The target is a DUF6985 domain-containing protein from Acinetobacter.

Target sequence: MKYRGYWLGDLTLSSFSEKAEVIVRAKRTGILPEQIDAMQLLLDMQDQIKQQATDAMFTLHEDIELMYENLQATEDIWKFLKLFQIEITDQHYYGEKDNNIAILLIFQSLWESEFCPAIEIKNGQCVAVLSGT

Starting nanobody (VHH) binder, numbered sequentially along the chain: QVQLQESGGGLVQAGGSLRLSCAASGSTSSIRLMGWYRQAPGKQRELLASIFSGVLTLYADSVKDRFTISRDNAKNTVYLQINSLKPEDTAVYYCNSYTSNGRGDRGDYWGQGTQVTVSS

Folding the sequences together gives this model.
Amino acid sequence: MKYRGYWLGDLTLSSFSEKAEVIVRAKRTGILPEQIDAMQLLLDMQDQIKQQATDAMFTLHEDIELMYENLQATEDIWKFLKLFQIEITDQHYYGEKDNNIAILLIFQSLWESEFCPAIEIKNGQCVAVLSGT
Amino acid sequence: QVQLQESGGGLVQAGGSLRLSCAASGSTSSIRLMGWYRQAPGKQRELLASIFSGVLTLYADSVKDRFTISRDNAKNTVYLQINSLKPEDTAVYYCNSYTSNGRGDRGDYWGQGTQVTVSS
Repeated sequence: MKYRGYWLGDLTLSSFSEKAEVIVRAKRTGILPEQIDAMQLLLDMQDQIKQQATDAMFTLHEDIELMYENLQATEDIWKFLKLFQIEITDQHYYGEKDNNIAILLIFQSLWESEFCPAIEIKNGQCVAVLSGT
Repeated sequence: QVQLQESGGGLVQAGGSLRLSCAASGSTSSIRLMGWYRQAPGKQRELLASIFSGVLTLYADSVKDRFTISRDNAKNTVYLQINSLKPEDTAVYYCNSYTSNGRGDRGDYWGQGTQVTVSS
């Protein structure tokens, strides 16, 4: 077992209905106050975050041609994504120290298991949808 | 302001178990996270387990299979169940709470610690 400088837990976000692994990128000496506040904002804002991410998540699937069903509404994209990991990043996720902690919600596509798009969150807001690997 | 009182430490043989308790009093409604730390002589204090907003438990990888954090909401008490104890678990165990109002006002409160000593 290899220590990676992170903390592990599990959480179900009600907006996404799935139990996900939580990774907190923190030292053995503790979780940063900024990370604690970011986690609380995620809990408080999760419905709004999902709404903010919906159109971009739908467009991402169109752009990479990984939409195997004809959806009646863009919100239906979430039926084909499983949240499996939540990453609370450290202060250096963007390289420079940043007290506005980024959180990643990482999904697995039910259509293509190697497609793992993500929502990038800062200050309780969706700031990007990422294509993953 | 929050006051924390630990209990449940003591001397135990390797392979044994203890349950540590941390009772919180005072302005407990603003508590975002409660956690258990330990500090062995000459070592840096380390976080072992936390419970965030009553819904998320987090563990250091080194103890996740042996330690369990839990909360009794009615008593404002957090527990640490420590199983399969090893001599290297010998330390003073501290309870901590973080409070936050979401506007940058934060509090960081510590208990006085409880000694756990594991004999081989």

Every structure and binding effect described here is a computer prediction, not a measurement.

What does F52→G/S100→A do to the starting binder? Its F52, in CDR2, lies against the target's helical residues I36, M39, Q40 and L43, and its S100, in CDR3, hydrogen-bonds to target D37. The modelled interface deteriorates sharply, and no reliable binding pose emerges. Losing the large hydrophobic ring is a plausible cause, but the hydroxyl goes with it, so their effects cannot be separated.

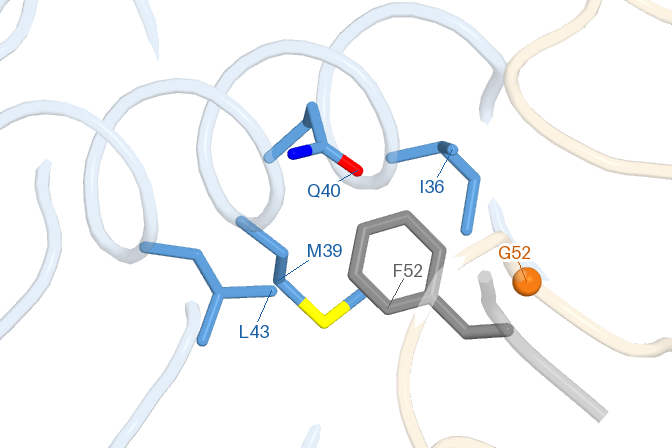
F52→G beside target I36, M39, Q40 and L43, with the old side chain gray, the new one orange and target residues blue. Only one of the repeated predictions is pictured each time, with dashes for its possible hydrogen bonds; only those that persist from model to model count as bonds in the text.

How does Y59→W fare, at a CDR2 residue whose backbone hydrogen-bonds to that of target L8? The modelled interface holds steady. The bond survives, probably because it needs no particular side chain, and binder E46 gains a salt bridge to target R28 without net benefit. The starting design remains the parent sequence, the best so far and the basis of the next candidate.

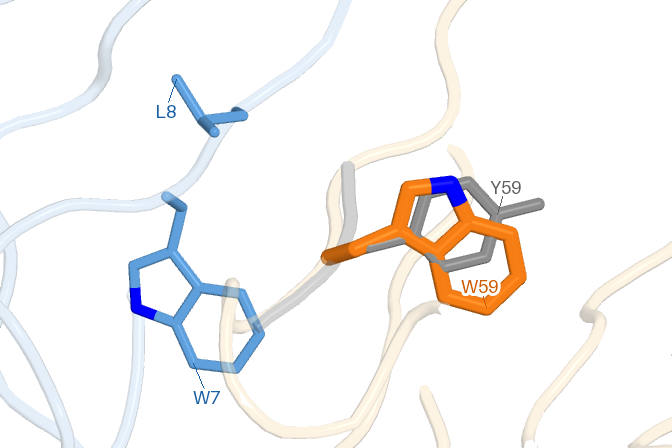
Y59→W beside target W7 and L8.

What happens when F52→L puts a smaller hydrophobic group against target I36, M39, Q40 and L43? The modelled interface is about as good as before. Leucine reaches only M39 and L43, and binder L56 loses touch with target G9. Covering those two nonpolar side chains may be enough, but the change is not kept.

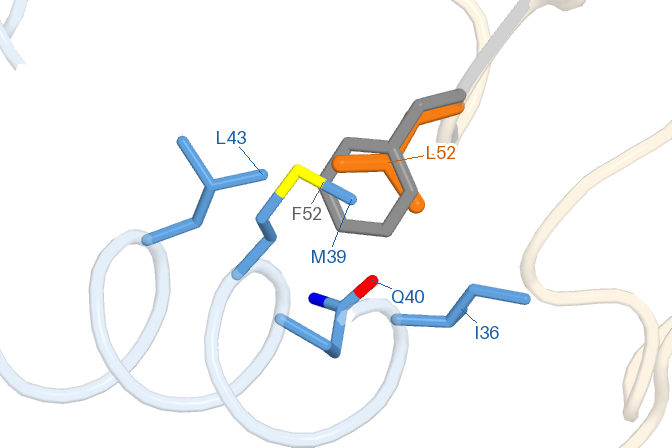
F52→L beside target I36, M39, Q40 and L43.

What about F52→W/L58→D, which enlarges the ring against the helix and replaces a CDR2 leucine touching target V24? The modelled interface deteriorates greatly, leaving the binder's placement uncertain. Aspartate would be costly to bury beside a valine, and tryptophan may crowd the helix. Either could be responsible.

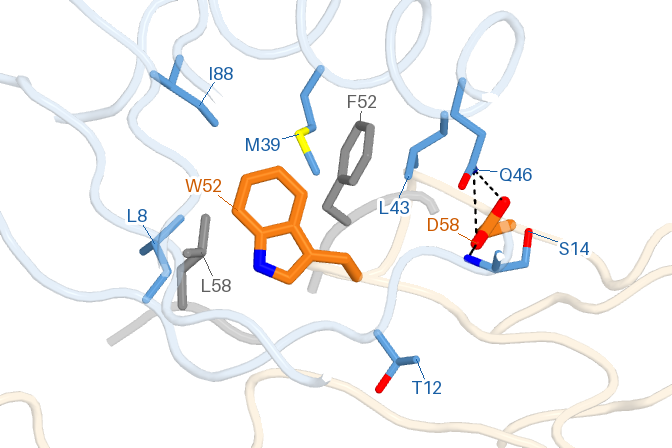
F52→W/L58→D, with target residues including L8, M39, L43 and I88.

Can CDR2 take L56→R, where leucine rests on the target's strand residues G9, L11 and V22? This single change makes the modelled interface deteriorate severely. No dependable pose is found, which suggests that a long, charged side chain cannot replace leucine on this nonpolar patch.

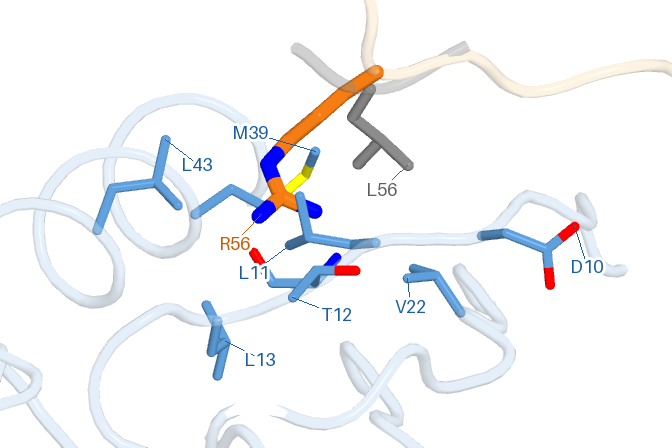
L56→R laid onto the earlier design's pose, with target residues including D10, L11, V22 and M39.

What follows from S50→R/S53→A in CDR2? Binder S50 only grazes target I31, while S53 hydrogen-bonds to target Q40. A steep deterioration of the modelled interface follows, with no settled pose. Arginine may not fit where serine did, though this candidate cannot distinguish that from the loss of the hydrogen bond.

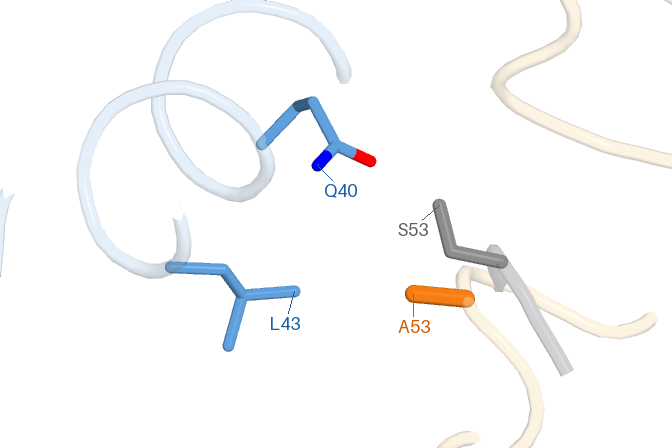
S53→A beside target Q40 and L43.

How much does that bond to target Q40 matter when S53→G removes it alone? The modelled interface is essentially unchanged. Glycine makes no lasting contact with the target, so the bond appears dispensable. The parent sequence keeps its serine.

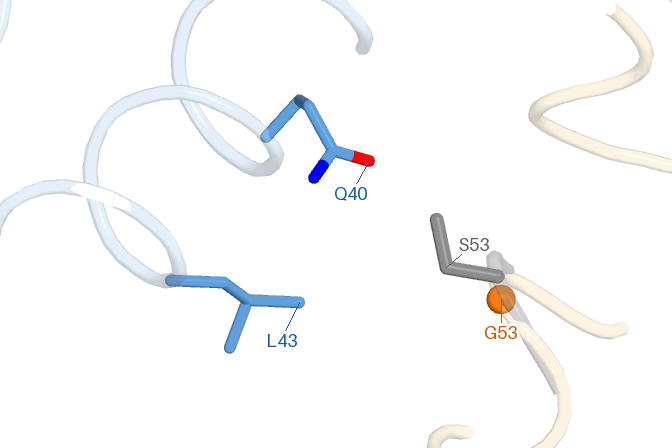
S53→G beside target Q40 and L43.

Does F52→L/S53→Y work, shrinking the residue against the target helix while enlarging the neighbour that bonds to Q40? The modelled interface deteriorates, and the pose becomes unreliable. Since F52→L alone is tolerated, suspicion falls on the bulky tyrosine or on the combination.

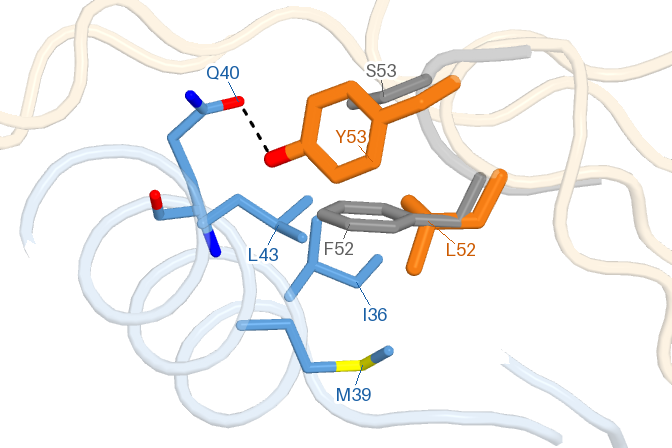
F52→L/S53→Y beside target I36, M39, Q40 and L43.

In CDR1, R32 leans on target Q40, so what does R32→Y bring? It brings a plain deterioration of the modelled interface. Tyrosine still touches Q40, and the contacts do not explain the loss.

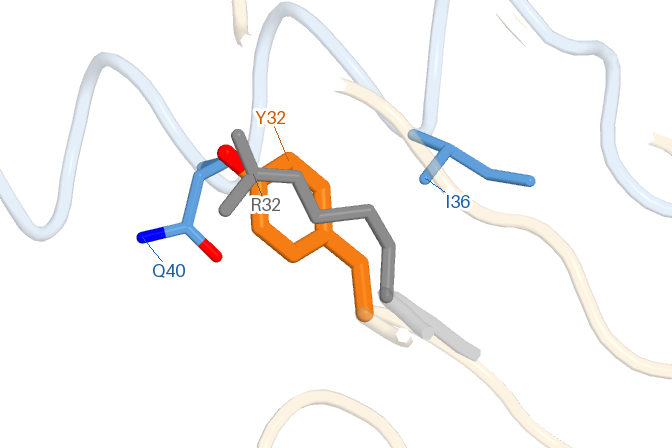
R32→Y beside target I36 and Q40.

What if S53→A is made by itself, removing the hydroxyl that bonds to target Q40? The modelled interface stays level, and the change is not carried forward. Alanine brushes target Q40 and L43, and binder E46 forms a salt bridge with target R28. This result points to S50→R as the likelier source of trouble in the earlier pair.

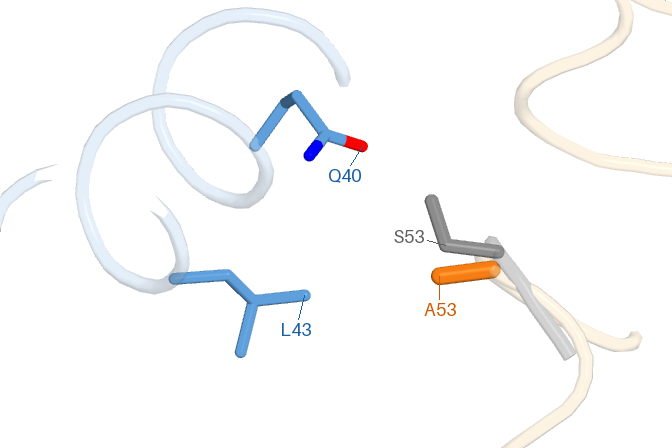
S53→A beside target Q40 and L43.

Where does R32→Y/L58→V lead, altering the binder's contacts with target Q40 and V24 together? The modelled interface deteriorates heavily, and no clear pose remains. R32→Y alone costs less, so valine probably adds to the damage, perhaps by falling short of the surface that leucine reaches.

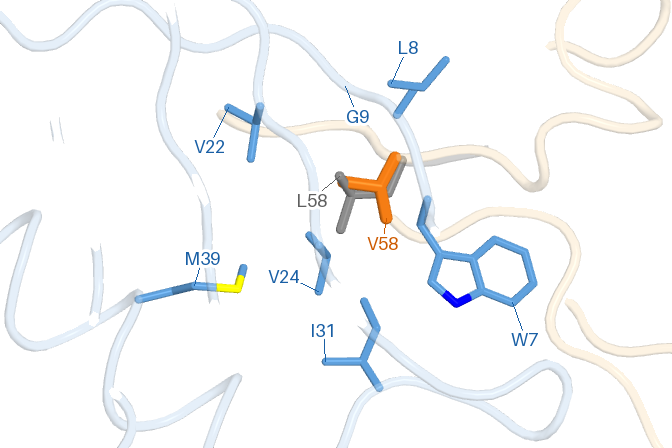
L58→V among target W7, L8, G9, V22, V24, I31 and M39.

What is the effect of L33→R, at a CDR1 leucine in contact with target I36? The modelled interface deteriorates drastically. The binder cannot be placed with confidence, likely because a charged group is a poor partner for isoleucine's hydrocarbon side chain.

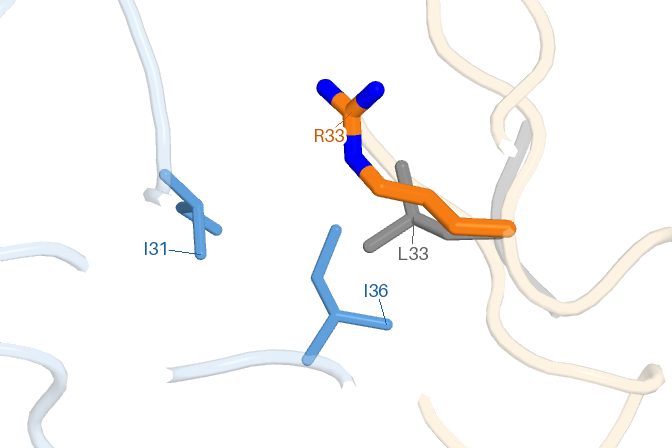
L33→R beside target I31 and I36.

And if the same leucine against target I36 undergoes L33→M? The modelled interface improves. Methionine keeps I36 and also reaches target I31 in the adjoining loop. Like arginine it is long and flexible, but it is nonpolar, which seems to be what these two isoleucines require. This candidate becomes the parent sequence.

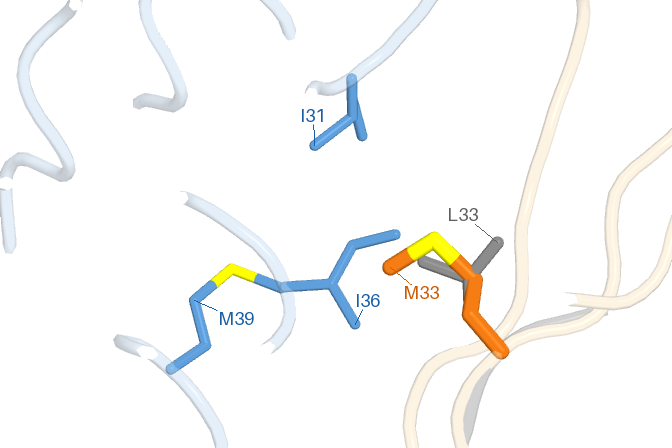
L33→M beside target I31, I36 and M39.

How does the new parent respond to R32→V/S100→K? Its R32 touches target Q40, and its S100 now only skims target D37. Together the changes improve the modelled interface, and both are kept. Lysine lies along D37 and forms a salt bridge with it, while valine makes faint contact with target I36 and Q40. The charge pairing is an appealing explanation, but neither change is tested alone.

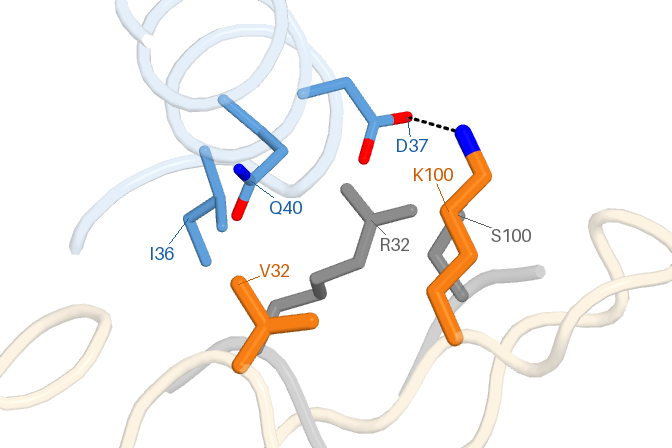
R32→V/S100→K beside target I36, D37 and Q40.

What comes of L58→Y, which puts an aromatic ring in place of the leucine against target V24? The modelled interface deteriorates steeply, with no trustworthy pose. As the only change, tyrosine accounts for the loss. Read alongside the valine and aspartate candidates, this suggests a snug site suited to leucine's size and nonpolar character.

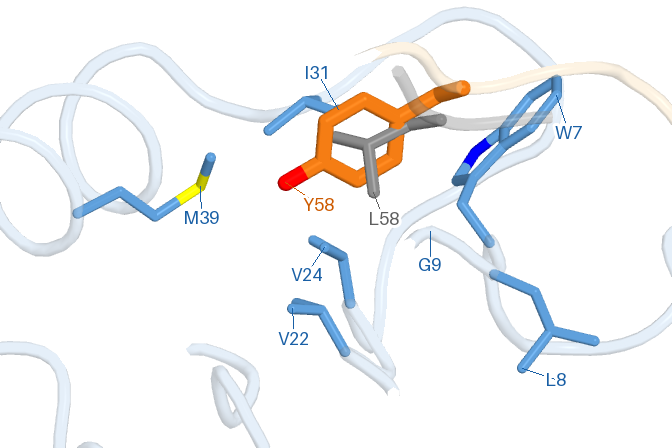
L58→Y among target W7, L8, G9, V22, V24, I31 and M39.

Does T57→E matter, given that this CDR2 threonine makes only glancing contact with target L8, G9 and D10? The modelled interface improves, and the change joins the parent sequence. Glutamate is just as marginal to those residues, although binder V32 now sits more firmly against target I36. The local contacts offer no clear reason for the gain.

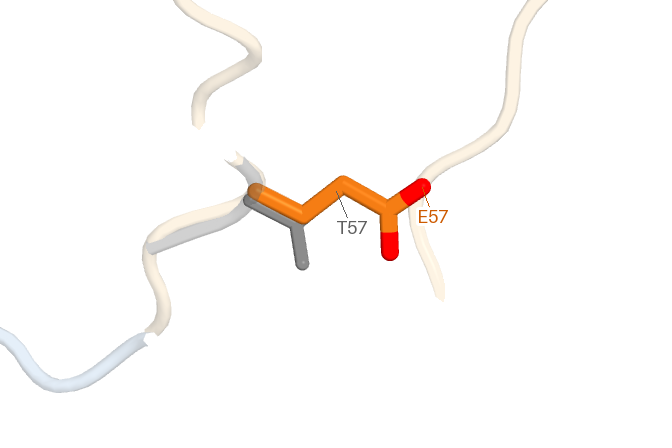
T57→E, with no target residue close enough to be drawn.

What results from S53→G/L58→Q, when the serine bonds to target Q40 and the leucine now touches both V22 and V24? There is a large deterioration in the modelled interface. Glycine holds no steady contact, and glutamine only brushes target W7, L8, V24, I31 and M39. Binder V55 also loses target L11, and binder R106 loses its salt bridge to target E34. Because S53→G is harmless in the starting design, the polar glutamine in nonpolar surroundings is the likelier cause.

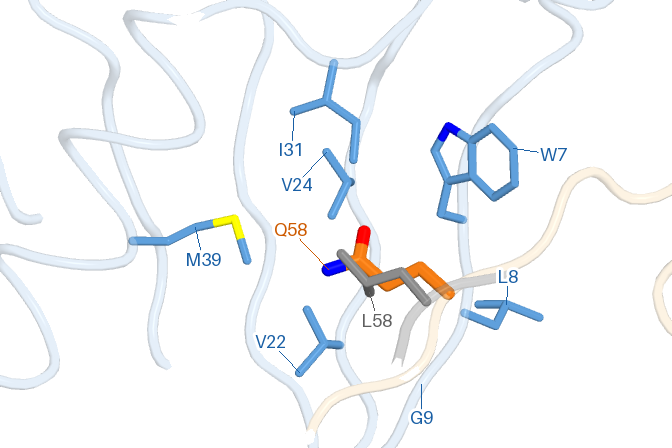
L58→Q among target W7, L8, G9, V22, V24, I31 and M39.

How does Y59→F/K100→L turn out, where the tyrosine's backbone bonds to target L8 and the lysine pairs with target D37? The modelled interface deteriorates markedly. F59 keeps the backbone bond, but L100 gives up D37 and touches target Q40, and binder V32 slips from target I36. Since position 59 tolerates tryptophan earlier, the lost salt bridge is the more probable cause, though it is not isolated.

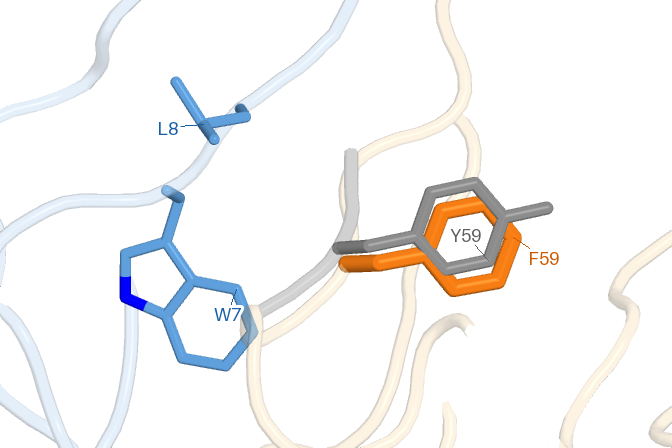
Y59→F beside target W7 and L8.

The best design overall carries R32→V/L33→M/T57→E/S100→K. Its modelled interface improves greatly on the starting one, and its pose is predicted with confidence.

Final sequence: QVQLQESGGGLVQAGGSLRLSCAASGSTSSIVMMGWYRQAPGKQRELLASIFSGVLELYADSVKDRFTISRDNAKNTVYLQINSLKPEDTAVYYCNSYTKNGRGDRGDYWGQGTQVTVSS

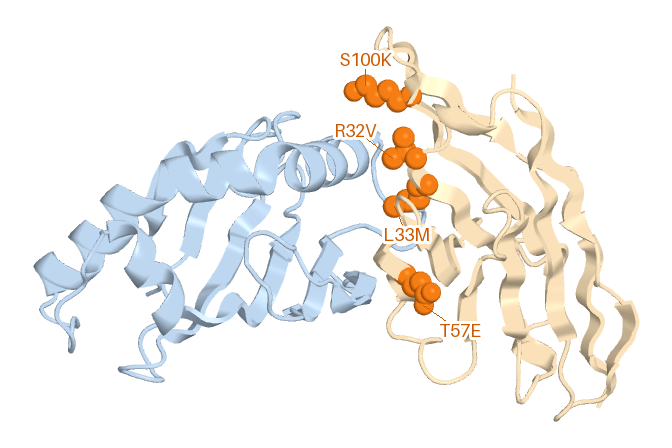
The whole final complex, with the target pale blue, the binder pale orange and the side chains that differ from the start as orange spheres.

For this target, the predictions favor a nonpolar centre with well-matched side chains. That means methionine at binder position 33 against target I31 and I36, phenylalanine or leucine at 52 against M39 and L43, leucine at 56 against L11 and V22, and leucine at 58 against V22 and V24. Binder L47, never varied, covers target W7, G30 and I31. Backbone hydrogen bonds join binder L47 to target R28 and binder Y59 to target L8.

At the acidic end of the target helix, the predictions favor positive charge: binder K100 pairs with D37, and R106 with E34 and D37, while Y98 touches P33 and I36 and hydrogen-bonds to D37. Glutamate is favored at binder position 57 for unclear reasons, valine at 32 is supported only together with K100, and small residues suffice at 53.

The predictions argue against arginine at binder positions 33 and 56, and tyrosine at 32 and 58. Less directly, they discourage smaller or polar residues at 58, glycine at 52, bulky side chains at 50 and 53, and giving up the lysine that faces target D37.